# Side-chain replacements in an antibody Fv against a Ferrovibrio copper-binding protein

The antibody Fv covered a patch of strands and adjoining loops on a copper-binding protein from Ferrovibrio sp., where charged side chains lay near a methionine-rich stretch. All structures and binding effects described here came from calculation, not experiment.

Target sequence, possibly one domain of the protein: MKKLILATALFLALGGTGLDAFAQMMGKGEGEIRKVDKEASKITIKHGPIEGMDMPGMTMVFQVRDPGLLDKAKVGETVNFTVTKDSGAMVVTSVEPKK

Starting Fv: VH: EVKLLESGGGLVQPGGSQKLSCAASGFTFSKYPMSWVRQAPGKGLEWIGEINLDGSKTNYTPSLKDKFIISRDNAKNTLYLQMSKVRSEDTALYYCARMEITELDYWGQGTTLTVSS VL: DIVMTQAAFSNPVTLGTSASISCRSSKSLVGYDGNTQLYWYLQKPGQSPQLLIYQLSNRASGVPDRFSSSGSGTDFTLRISRVEAEDVGVYYCAQAYNLTITFGGGTKLEIK

Modelled complex:
């Protein structure tokens, strides 16, 4: 099943403590896009430490579930990105050019 | 055919400065990160650092960070290594190398820097 | 901070037989994406280094299938089946786990 599903406003119906726990699973990073693999829905980023996670700087492959993000991503671009950990996978949820 | 050609080596006095160049051809230079690697006589390989595609970001071996400046001119297909305050231990063969993601997939023949004693 | 350790010499091998070259890292090279950031380079006499293996076990373009690499997160082996005279040189392992690259000291392959 290949439906783009964003778990959005509905999980906001949780209690305040649920929202805090979910937000703490989100990381923020900065890095350079080294590869975009649209067919495999993956992006490779050489990044610094990811804030909100215990992850040092490295080059690694992330999953991407939003096809529109892959269409915007450009190899060589320095970006700010957000990432979540979902079922053991690291999923990039947003990519923005760094000025 | 990918080609990388280093130049600018030679004899340099201790405490001096030097700028090495690497001319690239046979590929779209601006689409690849680049590295410098050196090899002292009879010794192994030492990675100096890298520069990203547009030259906006560099990474260095920490102990070499203040000695070297890597830059590039994509309009001239040229990579540079600026050295300052050279010492005898900087005598080495200096290679430029192309990076695919992190691997160094093509290397030049190197240019020799000799620091006189 | 990651140290890559190699013996300076391999045991000399007879042409057509197998050789193994060992490499050890001071910490695990397995990234958060499950890829092992271990690389092998060959420097033949009088030549520049050339890439042999990337990310533990993938052969670079043009590298014969008699070269293979395997390992754990800290202990790695490059294997060369049916050693040929052109395989003589110094083999370097390298890490790219963090934002830097660190080479081992190199292992010289000798033919007896």
């Amino acid at each position: 099943m290949k439906k783009l599903i964003l778990a959005t406003a509905l999980f906001l119906a949780l209690g305040g403590t649920g929202l805090d726990a979910f937000a703490q699973m989100m990381g923020k990073g900065e890095g350079e896009i080294r590869k975009v693999d649209k067919e495999a829905s993956k992006i490779t980023i050489k990044h610094g430490p990811i804030e909100g996670m215990d992850m040092p700087g490295m080059t690694m492959v992330f999953q991407v579930r939003d096809p529109g993000l892959l269409d915007k991503a450009k190899v060589g671009e320095t970006v700010n990105f957000t990432v979540t950990k979902d079922s053991g996978a690291m999923v990039v949820t947003s990519v923005e050019p760094k000025k | 055919e990918v080609k990388l050609l280093e130049s600018g080596g030679g004899l340099v006095q201790p405490g001096g400065s030097q700028k090495l160049s690497c001319a690239a051809s046979g590929f779209t230079f601006s689409k690849y990160p680049m590295s410098w690697v050196r090899q002292a006589p009879g010794k192994g390989l030492e990675w100096i650092g890298e520069i990203n595609l547009d030259g906006s970001k560099t990474n260095y071996t920490p102990s070499l960070k203040d000695k070297f400046i890597i830059s590039r001119d994509n309009a001239k297909n040229t990579l540079y290594l600026q050295m300052s305050k050279v010492r005898s231990e900087d005598t080495a063969l200096y290679y430029c190398a192309r990076m695919e993601i992190t691997e160094l997939d093509y290397w030049g023949q190197g240019t020799t820097l000799t620091v006189s004693s | 901070d990651i140290v890559m350790t190699q013996a300076a010499f391999s045991n000399p091998v007879t042409l057509g037989t197998s050789a193994s070259i060992s490499c050890r890292s001071s910490k695990s090279l397995v990234g958060y994406d499950g890829n092992t950031q271990l690389y092998w380079y060959l420097q033949k006499p009088g030549q520049s280094p050339q890439l042999l293996i990337y990310q533990l076990s993938n052969r670079a373009s043009g590298v014969p299938d008699r070269f293979s690499s395997s390992g754990s997160g800290t202990d790695f082996t490059l294997r060369i089946s049916r050693v040929e005279a052109e395989d003589v040189g110094v083999y370097y392992c390298a890490q790219a786990y963090n934002l830097t690259i660190t080479f081992g000291g190199g292992t010289k392959l000798e033919i007896k």

Binder residues are marked heavy or light and numbered sequentially along each chain, not by an antibody scheme; unmarked residues belong to the target. Each trial was compared with the parent, the best design up to that point, and replacements were carried forward only where stated.

## Trial 1: light L99W

Light L99, in CDR-L3, lay against target K46, G57 and M58, and its backbone hydrogen-bonded to K46. Tryptophan was predicted to impair binding. The ring reached H47 and G48 but lost M58 and the hydrogen bond, suggesting a poor fit for its bulk.

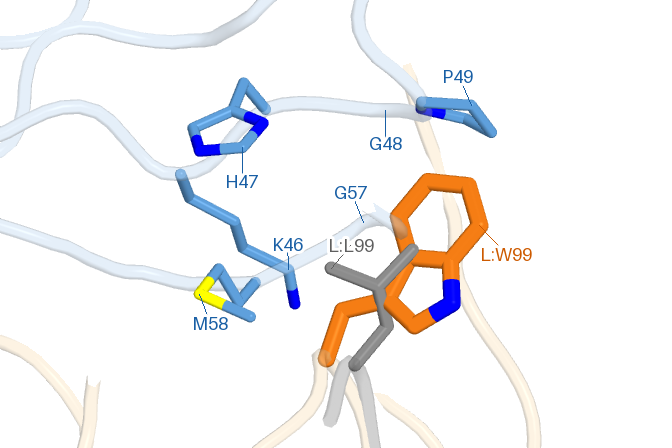
Light L99W near target K46, H47, G48, G57 and M58, with the old side chain gray, the new one orange and target residues blue. Each close-up shows one of several predicted models, with close polar atoms joined by dashes; the text follows the consensus of the predictions, so the two can differ.

## Trial 2: light Y97R

Light Y97, also in CDR-L3, rested on target M58. Its replacement by arginine came out behind in the prediction. Arginine only grazed M58, and a flexible, charged chain probably made a poorer partner for methionine than an aromatic ring.

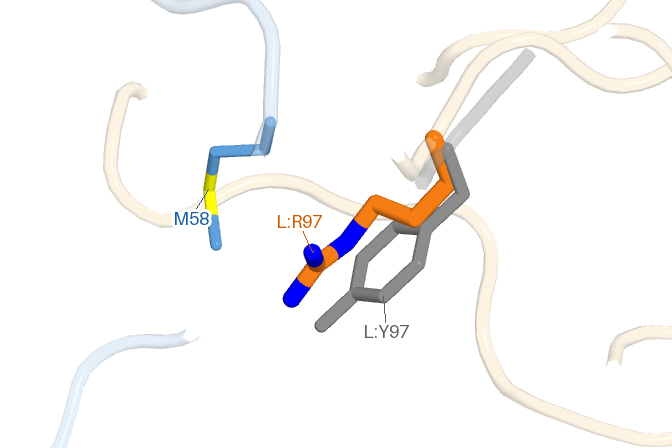
Light Y97R beside target M58.

## Trial 3: heavy E50R and L53Y

In CDR-H2, heavy E50 formed salt bridges with target R34 and K46, while heavy L53 touched V75 and G76. Arginine and tyrosine together were strongly disfavored by the calculation, and no reliable pose emerged. A positive charge facing R34 and K46 was a plausible cause, although tyrosine's contribution could not be separated.

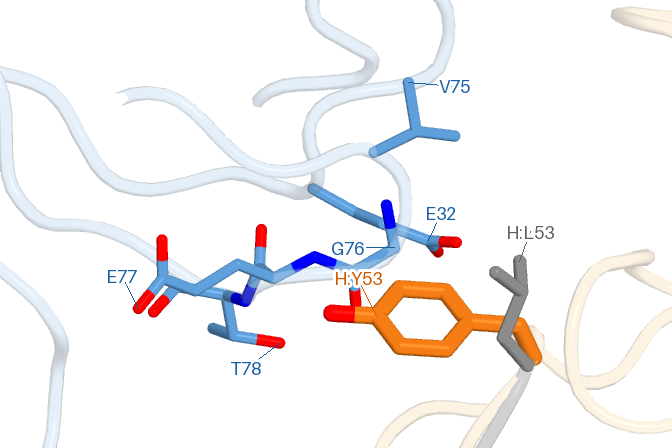
Heavy L53Y, with the variant laid onto the parent's pose, near target E32, V75, G76, E77 and T78.

## Trial 4: light Y97L

Light Y97, the ring against target M58, was changed to leucine. The calculation disfavored this replacement. Leucine only brushed M58 and T59. Since arginine had also fallen short, the reach and flat face of tyrosine probably mattered more than hydrophobicity alone.

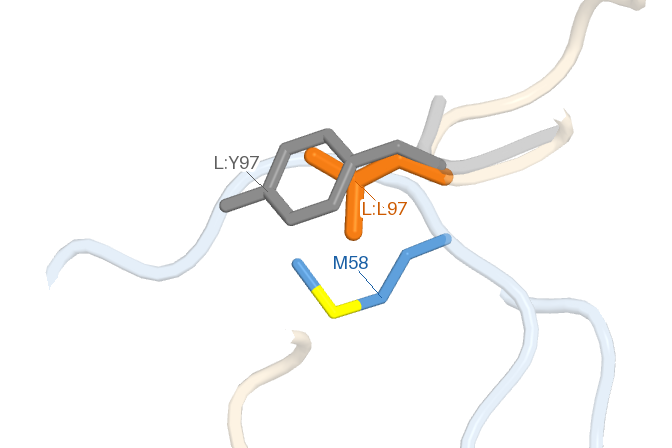
Light Y97L beside target M58.

## Trial 5: light Y32D

Light Y32, in CDR-L1, packed against target M55, P56, M58 and M60 and hydrogen-bonded to the backbone of target D54. Aspartate was predicted to impair binding. It retained only M55 and M60, and light Y97 also lost M58. A short, charged group seemed ill suited to this nonpolar surface.

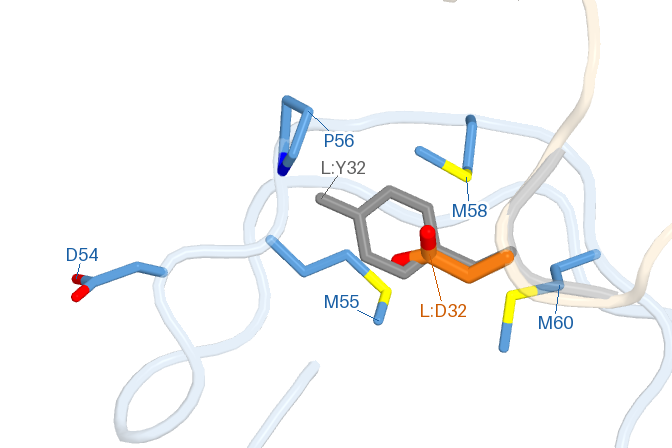
Light Y32D among target D54, M55, P56, M58 and M60.

## Trial 6: light D33H and L99Q

Light D33, in CDR-L1, touched target M60 and V61 and hydrogen-bonded to the V61 backbone; light L99 met K46, G57 and M58. The histidine and glutamine variant came out far behind in the prediction. Its pose was too uncertain to assign contacts, and neither replacement could be blamed alone.

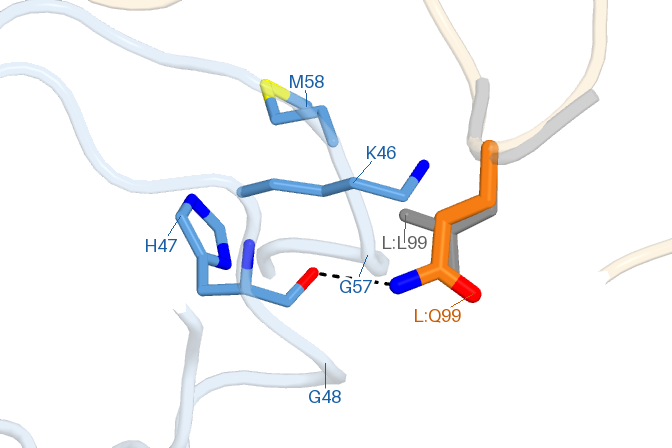
Light L99Q near target K46, H47, G48, G57 and M58.

## Trial 7: heavy P33L

Heavy P33, in CDR-H1, lay against target R34. Leucine there was disfavored by the calculation. It still touched R34, while light Y97 lost M58. The local contacts did not explain the result, though proline's compact, rigid ring may have helped seat the Fv.

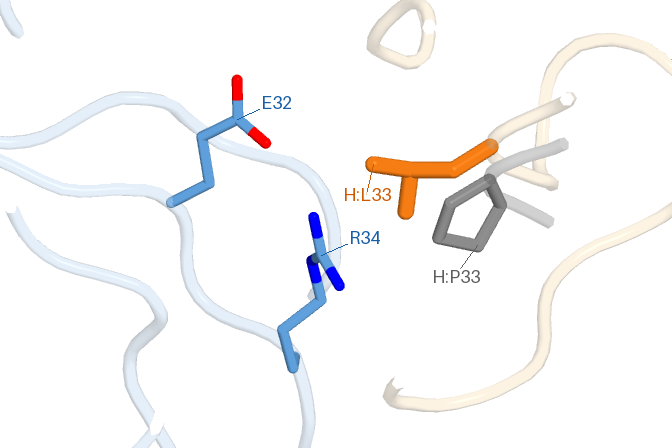
Heavy P33L near target E32 and R34.

## Trial 8: heavy T102D

Heavy T102, in CDR-H3, packed against target T59. Aspartate was predicted to improve binding, and this variant became the parent. The carboxylate formed salt bridges with R34 and K46 and a hydrogen bond with T59. These polar contacts apparently outweighed the loss of the backbone hydrogen bond from light L99 to K46.

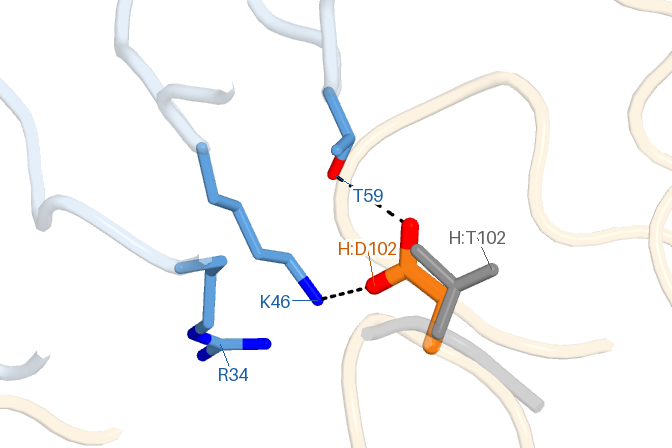
Heavy T102D with target R34, K46 and T59.

## Trial 9: light L99H

Light L99, still touching target K46, G57 and M58, was replaced by histidine. The variant came out behind in the prediction. Histidine kept those neighbors and hydrogen-bonded to the backbones of H47 and M58, but heavy I101 lost K35 and heavy D102 lost its salt bridge to R34. The local gain may have come at the expense of CDR-H3.

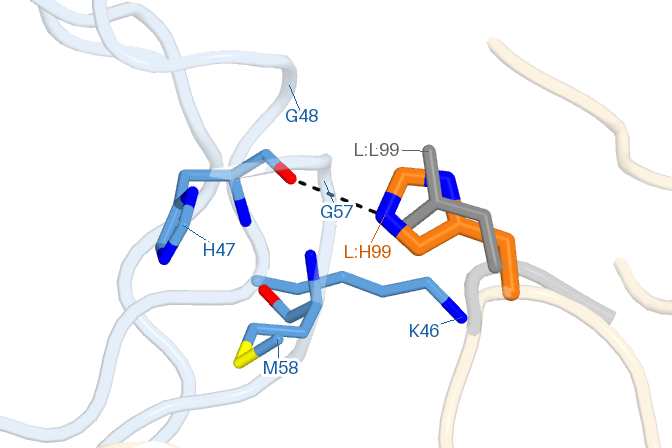
Light L99H near target K46, H47, G48, G57 and M58.

## Trial 10: heavy L53A and K57R

In this parent, heavy L53 touched target G76, and heavy K57, also in CDR-H2, had no stable target contact. Alanine and arginine together were predicted to improve binding greatly, and both were carried forward. Heavy A53 kept G76 and gained a backbone hydrogen bond to E32, while heavy R57 only skimmed G48. Heavy D54 and heavy S56 gained hydrogen bonds to T78. The loop may have settled closer to the strands, but neither replacement was tested alone.

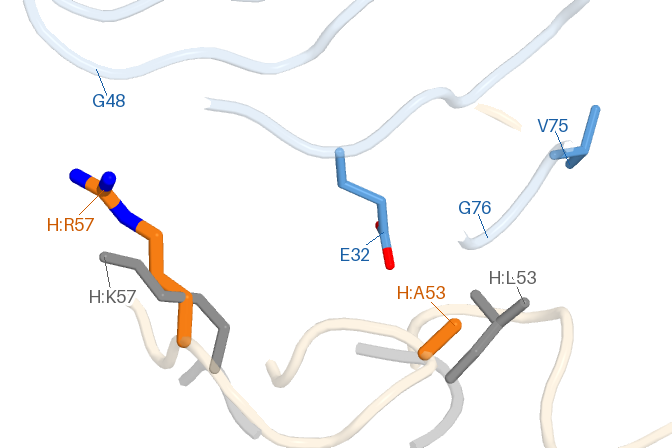
Heavy L53A and K57R near target E32, G48, V75 and G76.

## Trial 11: heavy M99D

Heavy M99, in CDR-H3, made only glancing contact with target R34 and K46. The calculation strongly disfavored aspartate. It formed a salt bridge with R34, but heavy I101 lost its backbone hydrogen bond to that residue and heavy A53 lost G76. Another acid near heavy E50 and heavy D102 may have disturbed the existing network, or methionine may have supported the loop.

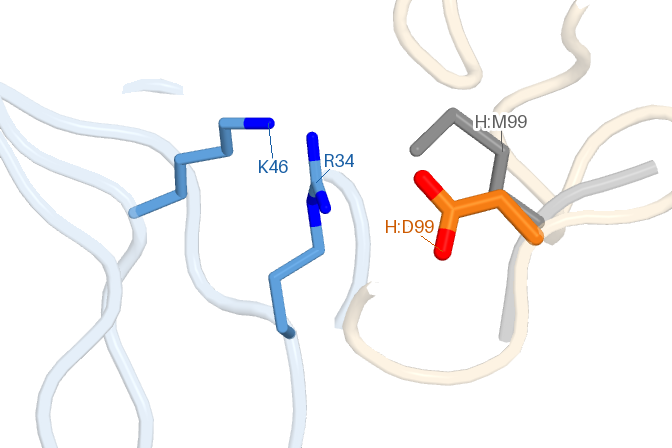
Heavy M99D with target R34 and K46.

## Trial 12: light Y32H

Light Y32, lying over target M55, P56, M58 and M60, was replaced by histidine. Predicted binding was essentially unchanged, and tyrosine was retained. Histidine lost P56 but kept all the methionine contacts. Together with the aspartate result, this suggested that a ring against the methionines was the main requirement.

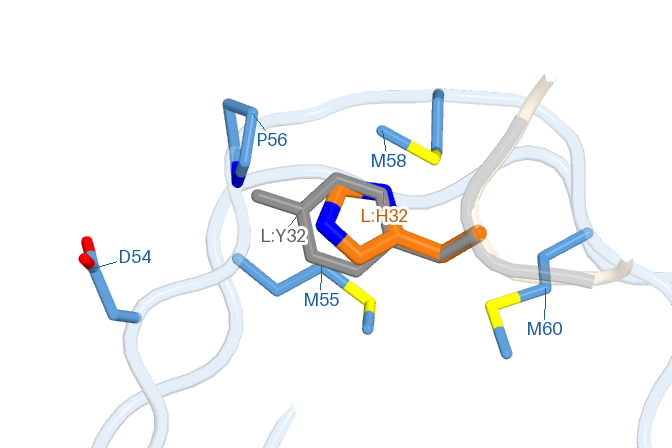
Light Y32H among target D54, M55, P56, M58 and M60.

## Trial 13: light L99W

Tryptophan was tried again, in the current parent, where light L99 touched target K46, G57 and M58. It came out behind in the prediction. This time it kept all those neighbors, added H47 and G48, and hydrogen-bonded to the H47 backbone. The contacts did not account for the outcome, although every ring tried here had fared worse than leucine.

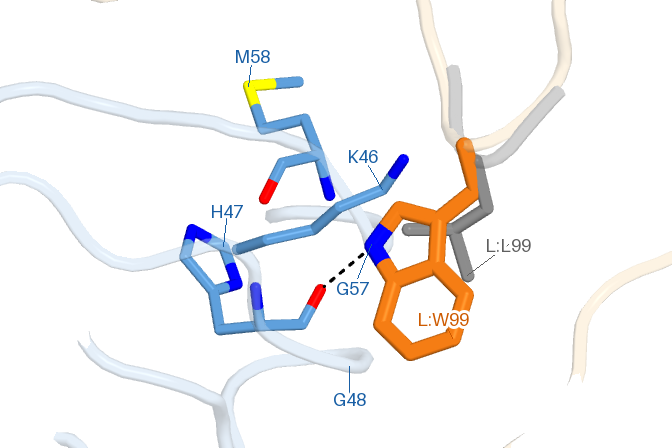
Light L99W near target K46, H47, G48, G57 and M58.

## Trial 14: light D33W

Light D33 lay against target M60 and V61 and hydrogen-bonded to the V61 backbone. Tryptophan was predicted to impair binding. It preserved the packing but not the hydrogen bond, suggesting that a small polar group served this strand better than a large ring.

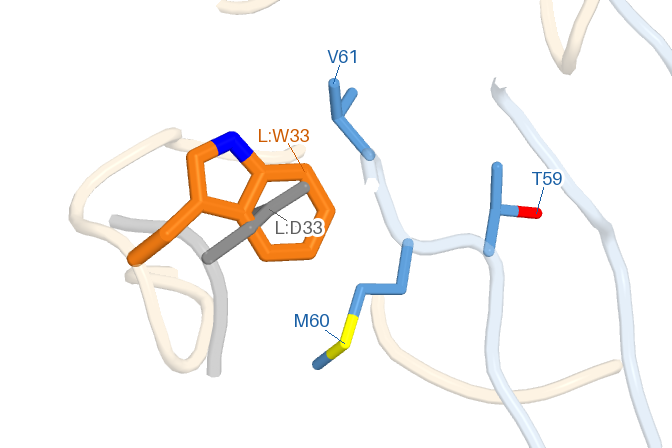
Light D33W beside target T59, M60 and V61.

## Trial 15: heavy N52G

Heavy N52, in CDR-H2, pressed against target E32. Glycine was favored by the calculation and entered the parent. It scarcely touched E32, but heavy R57 now packed against G31 and hydrogen-bonded to the K46 backbone. Removing the side chain probably gave the loop room to adjust, even though heavy D54 came close to the like-charged E32.

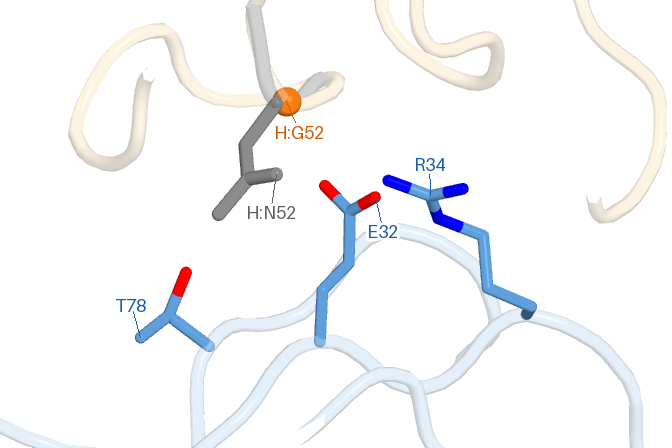
Heavy N52G near target E32, R34 and T78.

## Trial 16: heavy D54G and light D33F

Heavy D54 hydrogen-bonded to target T78 and sat near E32, while light D33 held M60 and V61. Glycine and phenylalanine together came out behind in the prediction. Heavy G54 just brushed G76, and light F33 packed against V61 and M90. The hydrogen bonds of both aspartates disappeared, as did one from light Y32 to the target D54 backbone. These losses may have outweighed any relief of repulsion, but the replacements could not be judged separately.

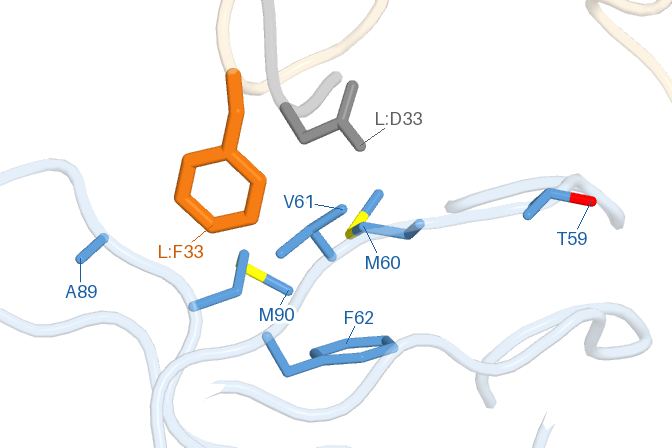
Light D33F near target T59, M60, V61, F62, A89 and M90.

## Trial 17: heavy D102N

Heavy D102, salt-bridged to target R34 and K46 and hydrogen-bonded to T59, was changed to asparagine. The two designs came out about level in the prediction, and aspartate stayed. Asparagine hydrogen-bonded to K46 and T59, while light Y32 lost its bond to the target D54 backbone. The earlier gain over threonine therefore probably owed more to well-placed hydrogen bonds than to charge.

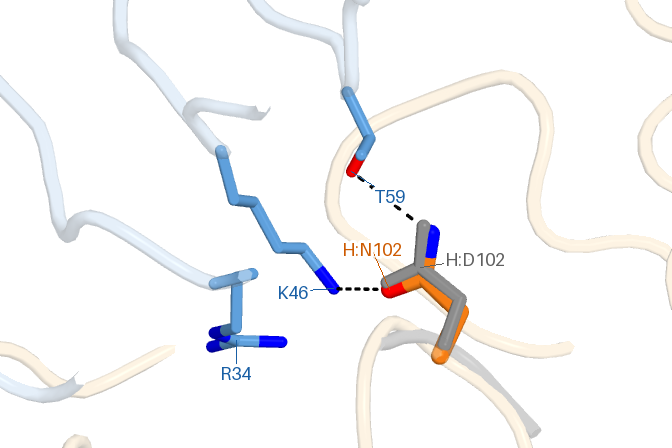
Heavy D102N with target R34, K46 and T59.

## Trial 18: heavy P33D

Heavy P33, resting on target R34, was replaced by aspartate. This was disfavored by the calculation. Aspartate formed salt bridges with R34 and K46 but approached the acidic E32, and heavy E50 lost its bridge to R34. Heavy K31 gained a backbone hydrogen bond to R34, and heavy R57 paired with E32 but neared the like-charged K46. The acid seemed to compete with an existing partner; as with leucine, losing proline's rigidity may also have mattered.

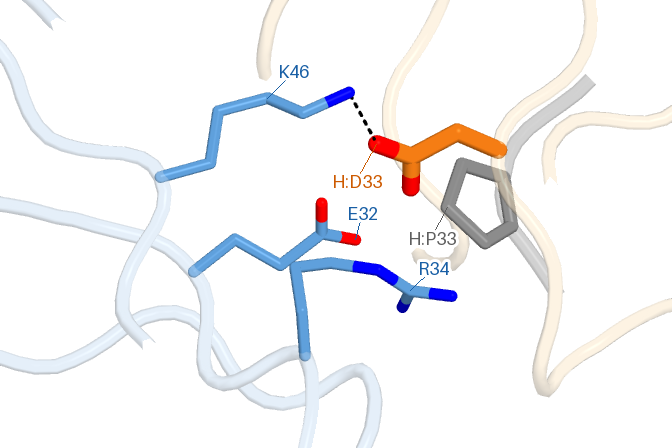
Heavy P33D with target E32, R34 and K46.

## What the predictions favored on this target

The best design, from trial 15, carried heavy N52G, L53A, K57R and T102D with an unchanged light chain. It had a confidently modelled interface and was predicted to bind far better than the starting Fv.

Final Fv: VH: EVKLLESGGGLVQPGGSQKLSCAASGFTFSKYPMSWVRQAPGKGLEWIGEIGADGSRTNYTPSLKDKFIISRDNAKNTLYLQMSKVRSEDTALYYCARMEIDELDYWGQGTTLTVSS VL: DIVMTQAAFSNPVTLGTSASISCRSSKSLVGYDGNTQLYWYLQKPGQSPQLLIYQLSNRASGVPDRFSSSGSGTDFTLRISRVEAEDVGVYYCAQAYNLTITFGGGTKLEIK

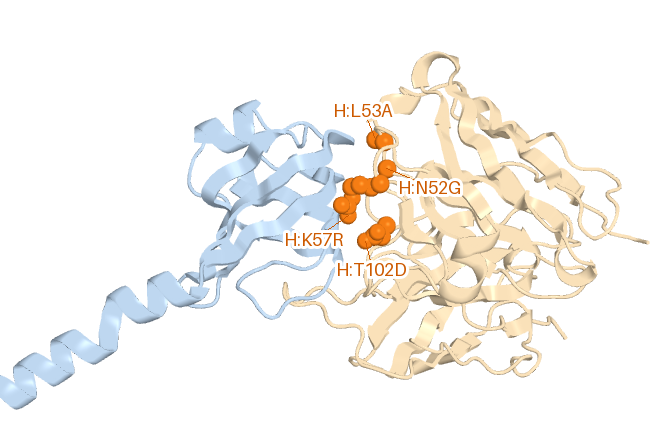
The whole final complex, with the target pale blue, the binder pale orange and side chains that differ from the start shown as orange spheres.

At target R34 and K46, the predictions favored an acid at heavy 50 and aspartate or asparagine at heavy 102, which also reached T59. Heavy P33 and heavy I101 packed around R34, the latter adding a backbone hydrogen bond.

Along target E30 to E32 and G76 to T78, they favored small residues at heavy 52 and 53, the latter tested together with heavy R57. In the final model, that arginine formed a salt bridge with E30, and heavy D54 and heavy S56 hydrogen-bonded to T78.

On the methionine-rich stretch, the calculation preferred tyrosine or histidine at light 32, leucine at light 99, and aspartate at light 33 for the V61 backbone. Tyrosine also did best at light 97, although its M58 contact did not persist.

The predictions argued against extra acids at heavy 33 or 99, rings at light 33 or 99, aspartate at light 32 and, tentatively, a positive charge at heavy 50. Added salt bridges or packing were generally not favored when they displaced the existing contacts around R34.